# A minibinder along the strand edge of an Acinetobacter STN domain

The surface this binder covers, on an STN domain-containing protein from Acinetobacter, consists of an exposed β-strand, the loops around it and one face of a neighboring helix. The 89-residue minibinder meets it mainly with its second strand and second helix. All structures and outcomes here are computed, with no measured affinity behind them.

Target: MKKLACVLLLSLMATNTFAMPEYRTEMQERLKASKKLSFDFESGIAVGRVLGLFENYFGNINIIYDPKVDQDKEITIDTGFNNGLVTFEKVLHRANLQYQVVGPNTIKILPK

Starting binder: MSLEEIKRRLREELERYLRAVDELAKKPLKKIDAVMLLPGGGEVFPARVAAETDGDEASRENAARFVKNALEANHENVVERLERAARAA

Predicted structure:
């Protein structure tokens, strides 16, 4: 029956459309491989400024924001001396944000 | 003291820190760090920042750029807070 062949083709095409999970893993490994960073802003700082520091540090990573994210929200943050992935996720956790990797070099910041 | 004079002094302080970071980056250090304390309206705004290097020039320059950008961000944050306080008065 021709239906089995169509299912196999769709399965192959579906495998190719899962490149987004591969982008997330690749991005996480990139951030994890970085040299260690620390920053500590005890008096508070806008989360967008902190994420901009990340964007500038890596130079080849683009951070975009869901329109509902308040980039001017001030957070206090002490990251400790950690790789880029740990540091990035601590900032997002402190700001009550999450992320999706939407391209090979692009992270989208989202509200939780 | 006027808000404009405070902002000028804060910028001068920042520039001294930025030059010091550039001097540190000339040395074969494996870590570039800074602690900057900026006064603002009777309050102190600390920023503690560090970046690891592997000692080569490109790695040191990248670490210095991160540290300088973080000090700039702290300065901008303090200036905004001072401007808000002045408008509320």
């Amino acid at each position: 029956m021709k239906k089995l062949a169509c299912v196999l083709l769709l399965s192959l095409m579906a495998t190719n459309t899962f490149a987004m999970p591969e982008y997330r893993t690749e991005m996480q490994e990139r951030l994890k491989a970085s040299k260690k960073l620390s920053f500590d802003f005890e008096s508070g700082i806008a989360v967008g400024r902190v994420l901009g520091l990340f964007e500038n540090y890596f130079g080849n990573i683009n951070i975009i924001y869901d329109p509902k994210v308040d980039q001017d929200k001030e957070i206090t943050i002490d990251t400790g001396f950690n790789n880029g992935l740990v540091t990035f996720e601590k900032v997002l956790h402190r700001a009550n944000l999450q992320y999706q990797v939407v391209g090979p070099n692009t992270i989208k910041i989202l509200p939780k | 003291m006027s808000l404009e004079e405070i902002k000028r002094r804060l910028r001068e302080e920042l520039e001294r820190y930025l030059r010091a970071v550039d001097e540190l980056a000339k040395k074969p250090l494996k870590k570039i760090d800074a602690v900057m304390l900026l006064p603002g309206g009777g309050e102190v705004f600390p920023a503690r920042v560090a970046a690891e290097t592997d000692g080569d020039e490109a790695s040191r320059e990248n670490a210095a750029r991160f540290v300088k950008n973080a000090l700039e961000a702290n300065h901008e944050n303090v200036v905004e807070r001072l401007e808000r306080a002045a408008r509320a008065a």

The binder's strand 2 pairs with the target, its R48, A50 and E52 making backbone hydrogen bonds to target D40, S38 and K36. Helix 2 lies against target L53 and Y57, then reaches target R49 and E74. Mutations always refer to the binder, and each variant is built on and compared with the template, the best design so far.

## The paired strand and its flanks

The predicted effect of V49F/E52Y on binding is strongly unfavorable. Where valine only grazes the target, phenylalanine rests against its F39 and F41. Tyrosine keeps the backbone pairing with target K36 but gives up another hydrogen bond there and the contact with target K35. Binder F45 and A47 also lose their contacts, so the added bulk may be displacing the strand.

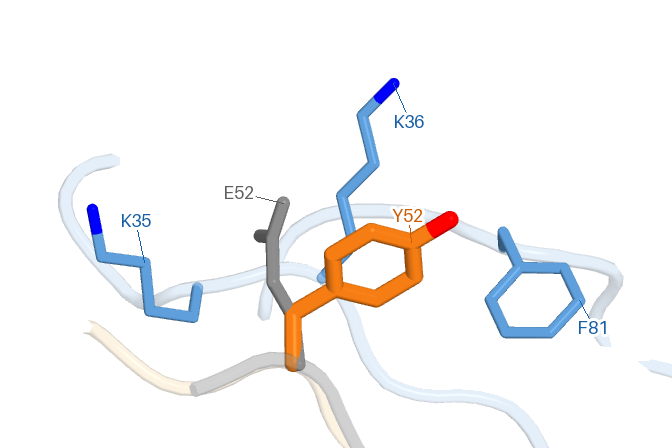
E52Y beside target K35, K36 and F81, with the old side chain gray, the new one orange and target residues blue. Only one of the repeated predictions is pictured each time, with dashes for its possible hydrogen bonds; a bond that most other predictions lack is treated as absent in the text.

Taken together, K31F/R81Q appears to disfavor binding strongly in the prediction. Phenylalanine hardly reaches target F81, which the lysine lies against. Glutamine trades arginine's hydrogen bond to the target S43 backbone for one to G44 and, being neutral, loses the salt bridge to target E74. Either change could be costly.

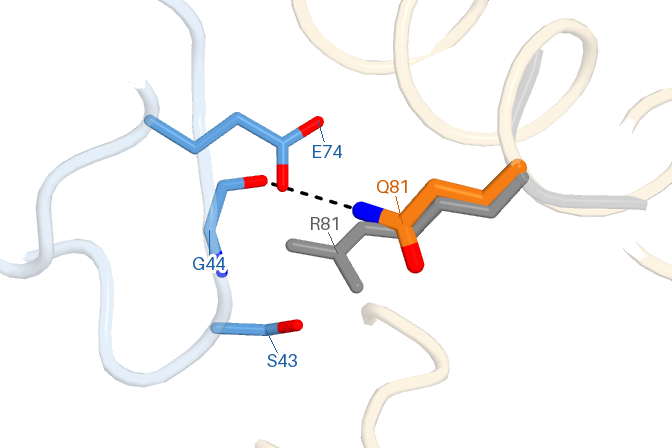
R81Q with target S43, G44 and E74.

When E52K/R84K is introduced into the template, predicted binding holds steady. Lysine 52 keeps the backbone pairing with target K36 while losing touch with K35 and F81, and lysine 84 drops arginine's salt bridge to target E74. Neither the acid at 52 nor this outer salt bridge seems essential.

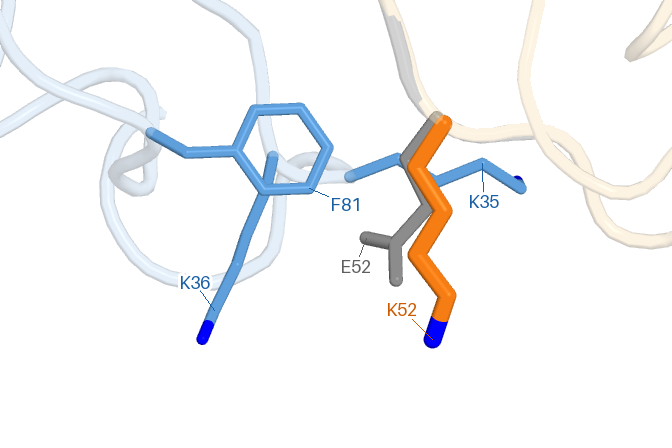
E52K with target K35, K36 and F81.

## Helix 2 and the adjoining strands

For A70M/E76K, the computed effect on binding is unfavorable. Methionine extends alanine's contact with target L53 to F39 and F41, while lysine replaces a salt bridge to target R49 with mere contact between like-charged residues. The charge reversal is a plausible cost, though methionine could also crowd the site.

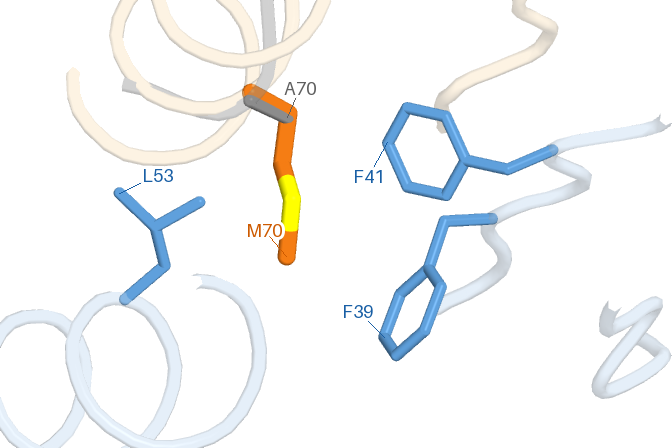
A70M with target F39, F41 and L53.

As a pair, V49A/E52L is predicted to disfavor binding strongly. The mutations shrink the valine next to target S38 and F39 and remove the polar side chain next to target K35 and K36. The variant cannot be placed reliably on the target, so there are no new contacts to interpret.

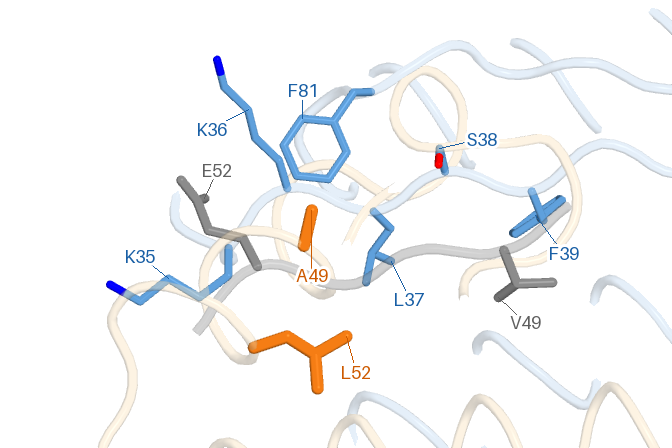
E52L and V49A laid onto the earlier design's pose, beside target K35 through F39 and F81.

With N69H/R81K in the template, modelled binding declines. Histidine makes fuller contact with target L53 and N56 than asparagine does. Lysine retains the salt bridge to target E74 but not the hydrogen bond to the S43 backbone, and binder N62 leaves target Y57. Arginine's branched guanidinium may suit position 81 because it can serve E74 and S43 at once.

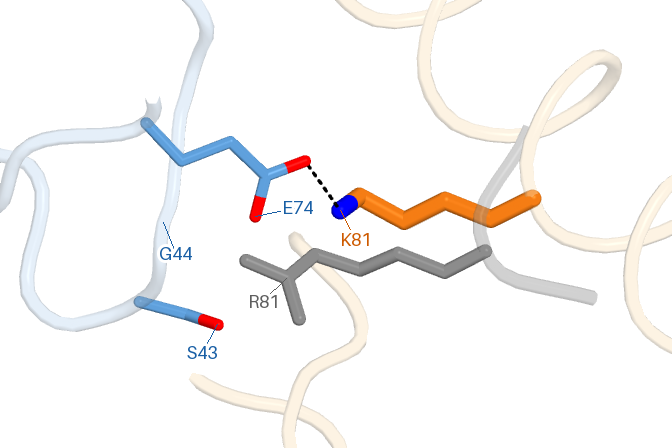
R81K with target S43, G44 and E74.

K31V/A47Y registers as unfavorable for predicted binding. Valine still touches target F81 and tyrosine still touches target F41, as their predecessors do. Binder R65 even gains a hydrogen bond to the target Y57 backbone, so the contacts do not explain the decline.

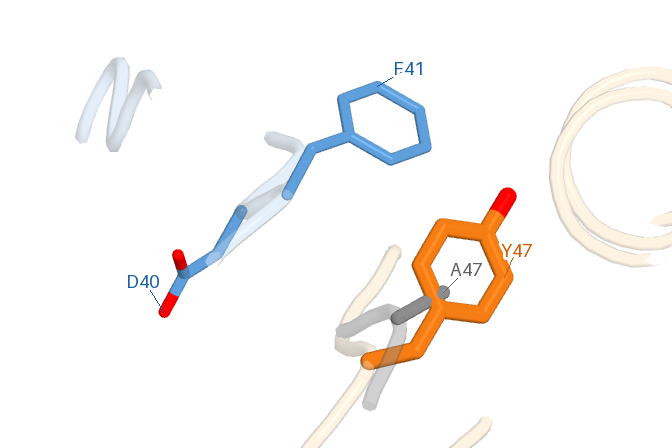
A47Y with target D40 and F41.

In combination, P46Y/F66P appears to disfavor binding in the model. Tyrosine adds contacts with target D40 and S43 to the existing one with E42, but the salt bridge from binder R48 to target D40 disappears. At 66, proline keeps only target Y57, abandoning L37 and F39. Losing that hydrophobic cover probably hurts, and proline also tends to distort a helix.

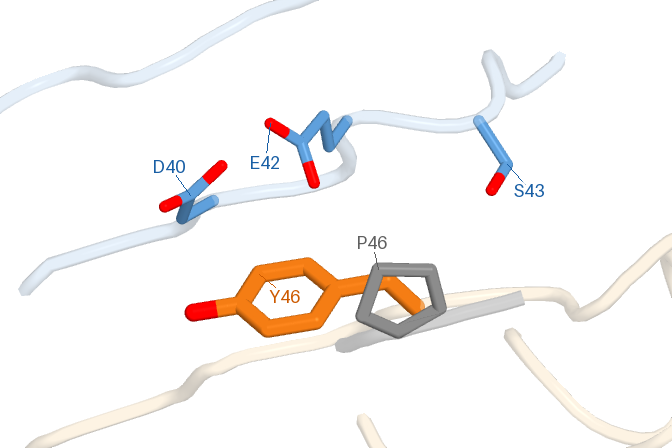
P46Y with target D40, E42 and S43.

Once P46E/E52K enters the template, computed binding declines. Glutamate puts a negative charge close to target E42, where proline makes uncharged contact, and binder R48 again loses its salt bridge. Lysine 52 keeps the backbone pairing with target K36. Since E52K is tolerated alongside R84K, suspicion falls on P46E.

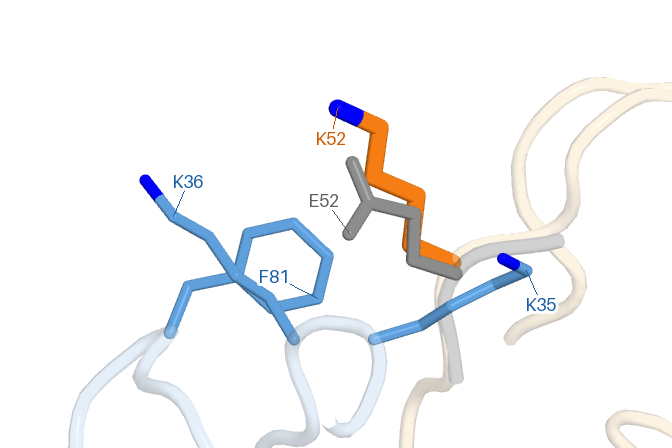
E52K with target K35, K36 and F81.

## Around the target's Y57 and R49

The predicted effect of F45Y/N62K on binding is favorable, and this variant becomes the template. Tyrosine touches target S43 much as phenylalanine does. Lysine keeps asparagine's contact with target Y57 and adds a hydrogen bond to its backbone. Farther along helix 2, binder N77 gains hydrogen bonds to target E74 and the A46 backbone. The helix may be better seated overall, but neither mutation can be credited alone.

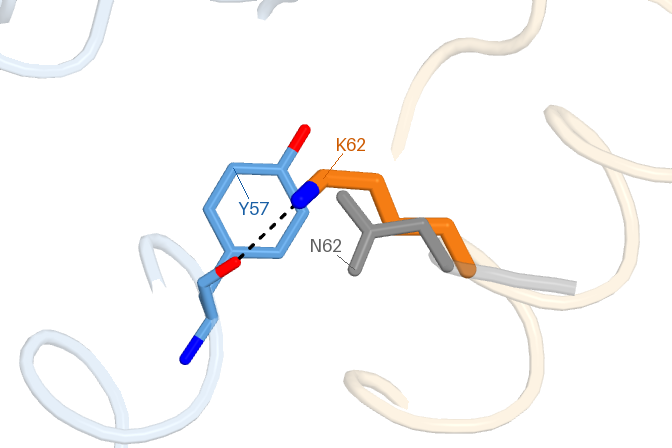
N62K with target Y57.

Taken together, K62V/A70S appears binding-neutral in the prediction. Valine touches target Y57 without the backbone hydrogen bond, and serine meets target L53 as alanine does. Binder R48 also loses its salt bridge to target D40. Neither lost interaction looks indispensable.

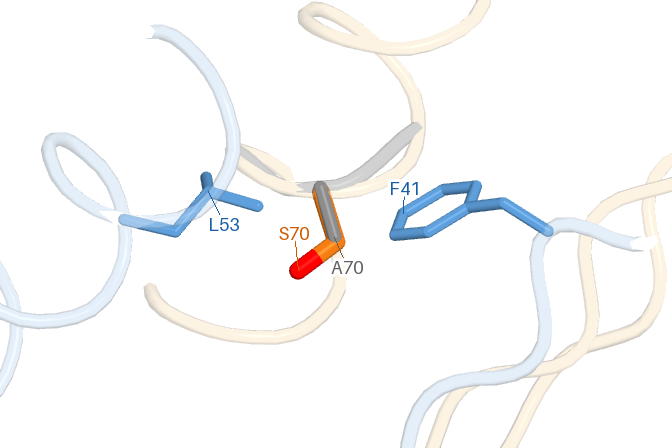
A70S with target F41 and L53.

When D54P/N77L is introduced, predicted binding falls sharply. Proline still touches target K35 but cannot make the salt bridge that aspartate forms in this template. Leucine keeps only asparagine's contact with target I45, losing the hydrogen bonds to A46, R49 and E74. A hydrocarbon side chain probably suits this polar site poorly, though the proline may share the cost.

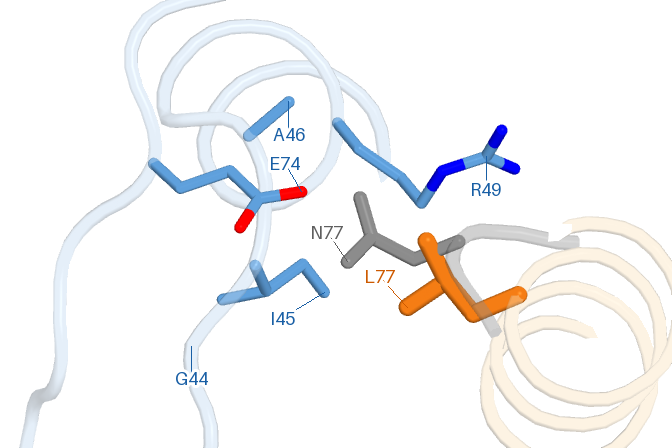
N77L with target G44, I45, A46, R49 and E74.

For E76P/E80Y, the modelled effect on binding is unfavorable. Both glutamates form salt bridges with target R49, whereas proline merely touches it and tyrosine finds no lasting partner. Binder N77 also loses its hold on target I45 and A46. Uncompensated charge on the target's arginine and strain from a helical proline are both reasonable explanations.

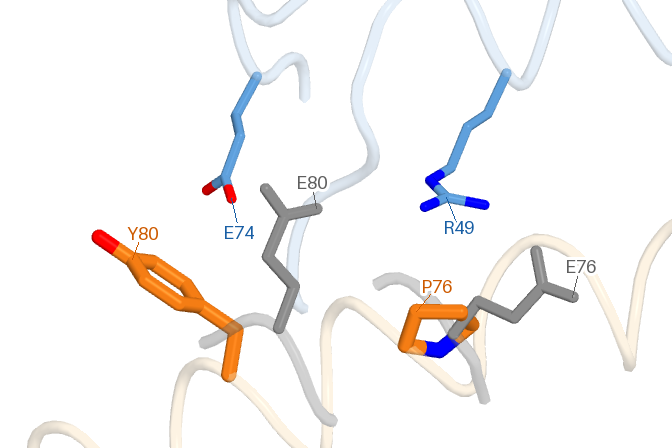
E76P and E80Y with target R49 and E74.

As a pair, K62E/N69R is predicted to be binding-neutral. Glutamate stays against target Y57 without lysine's hydrogen bond, and arginine only brushes target L53 and N56, as asparagine does. The salt bridge from binder E80 to target R49 lapses too. Position 62 seems to accept either charge.

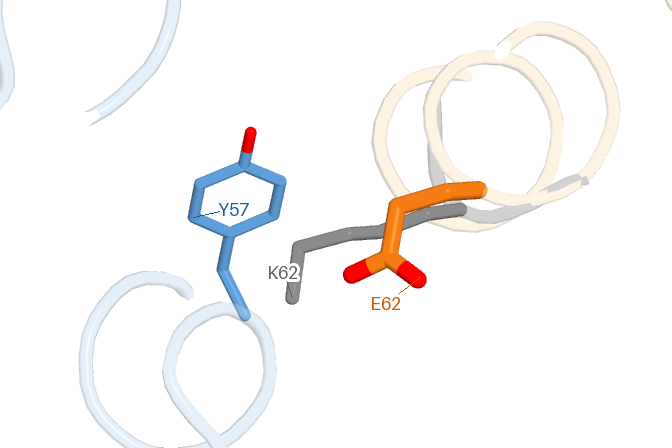
K62E with target Y57.

## Strand 2 and the body of the binder

With A47V/A70G in the template, computed binding holds steady. Valine preserves alanine's contact with target F41. Glycine largely withdraws from target L53, but binder A73 now touches that leucine and may compensate.

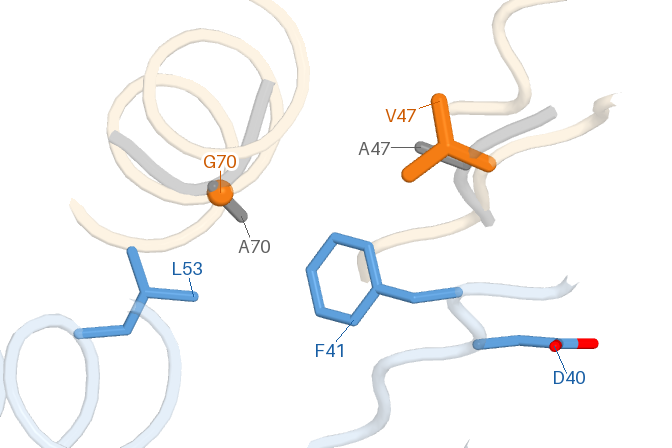
A47V and A70G with target D40, F41 and L53.

R48N/A50Y registers as strongly unfavorable for predicted binding. Both positions keep their backbone pairing, but asparagine loses the salt bridges that arginine makes here with target D40 and E42. Tyrosine keeps alanine's contact with target F81 and also leans on S38. Binder K62 and N77 lose hydrogen bonds as well, suggesting that the disturbance spreads to helix 2.

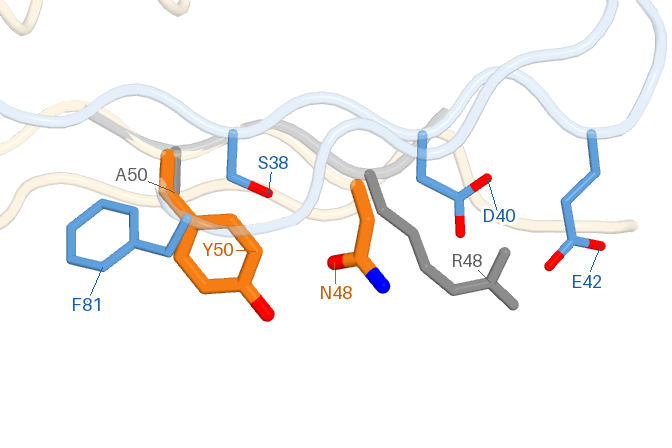
A50Y and R48N with target S38, D40, E42 and F81.

In combination, L10A/L37R appears to favor binding in the model, and this variant becomes the template. Position 10 lies in the binder's helix 1 and position 37 in its strand 1, and neither engages the target persistently before or after mutation. Contacts do not explain the gain, which may arise indirectly through the binder's own fold.

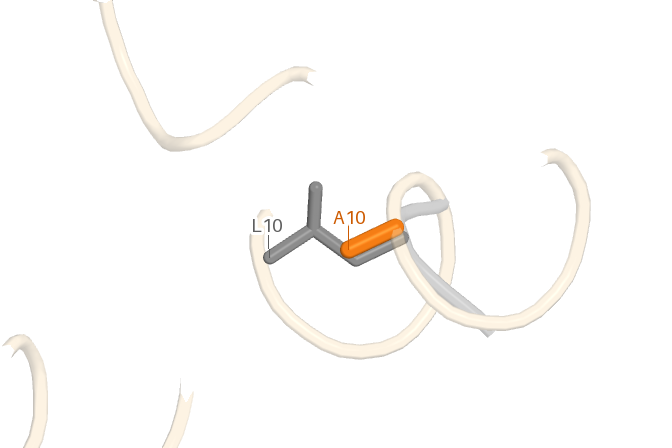
L10A, with no target residue close enough to be drawn.

## The complex as a whole

The best design of the run carries L10A/L37R/F45Y/N62K. It is predicted to bind better than the start, and its interface is modelled with confidence.

Final binder: MSLEEIKRRAREELERYLRAVDELAKKPLKKIDAVMRLPGGGEVYPARVAAETDGDEASREKAARFVKNALEANHENVVERLERAARAA

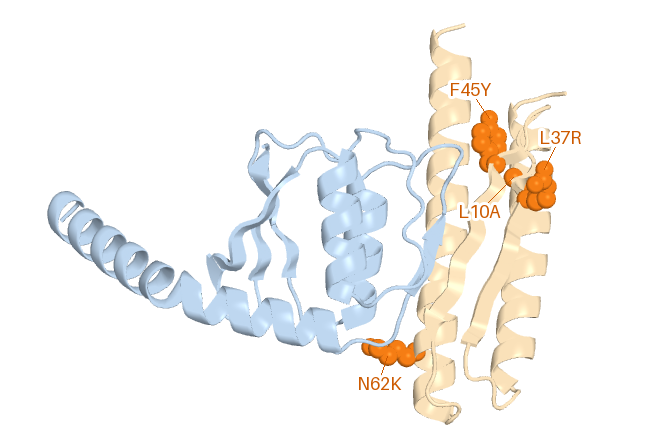
The final complex, with the target pale blue, the binder pale orange and side chains that differ from the start as orange spheres.

## What this target wants from a binder

The predictions favor a strand paired through binder positions 48, 50 and 52 with target D40, S38 and K36, although pairing alone is not enough. The preferred side chains are proline at 46, alanine or valine at 47, arginine at 48 facing the target's acids, valine at 49, alanine at 50, and glutamate or lysine at 52. On the flanks, the best design keeps binder K31 against target F81 and binder D54 against target K35.

Along helix 2, they favor phenylalanine at 66 over target L37, F39 and Y57, and a small residue at 70 against target L53. The polar end appears to want asparagine at 77, acids at 76 and 80 near target R49, and arginine at 81 spanning target S43 and E74. Positions 62 and 84 look more forgiving.

The predictions argue against new aromatic bulk at 46, 47, 49, 50 or 52, an acid beside target E42, a base beside target R49, and proline within helix 2. Because every variant carries paired mutations, these preferences remain inferences about individual positions.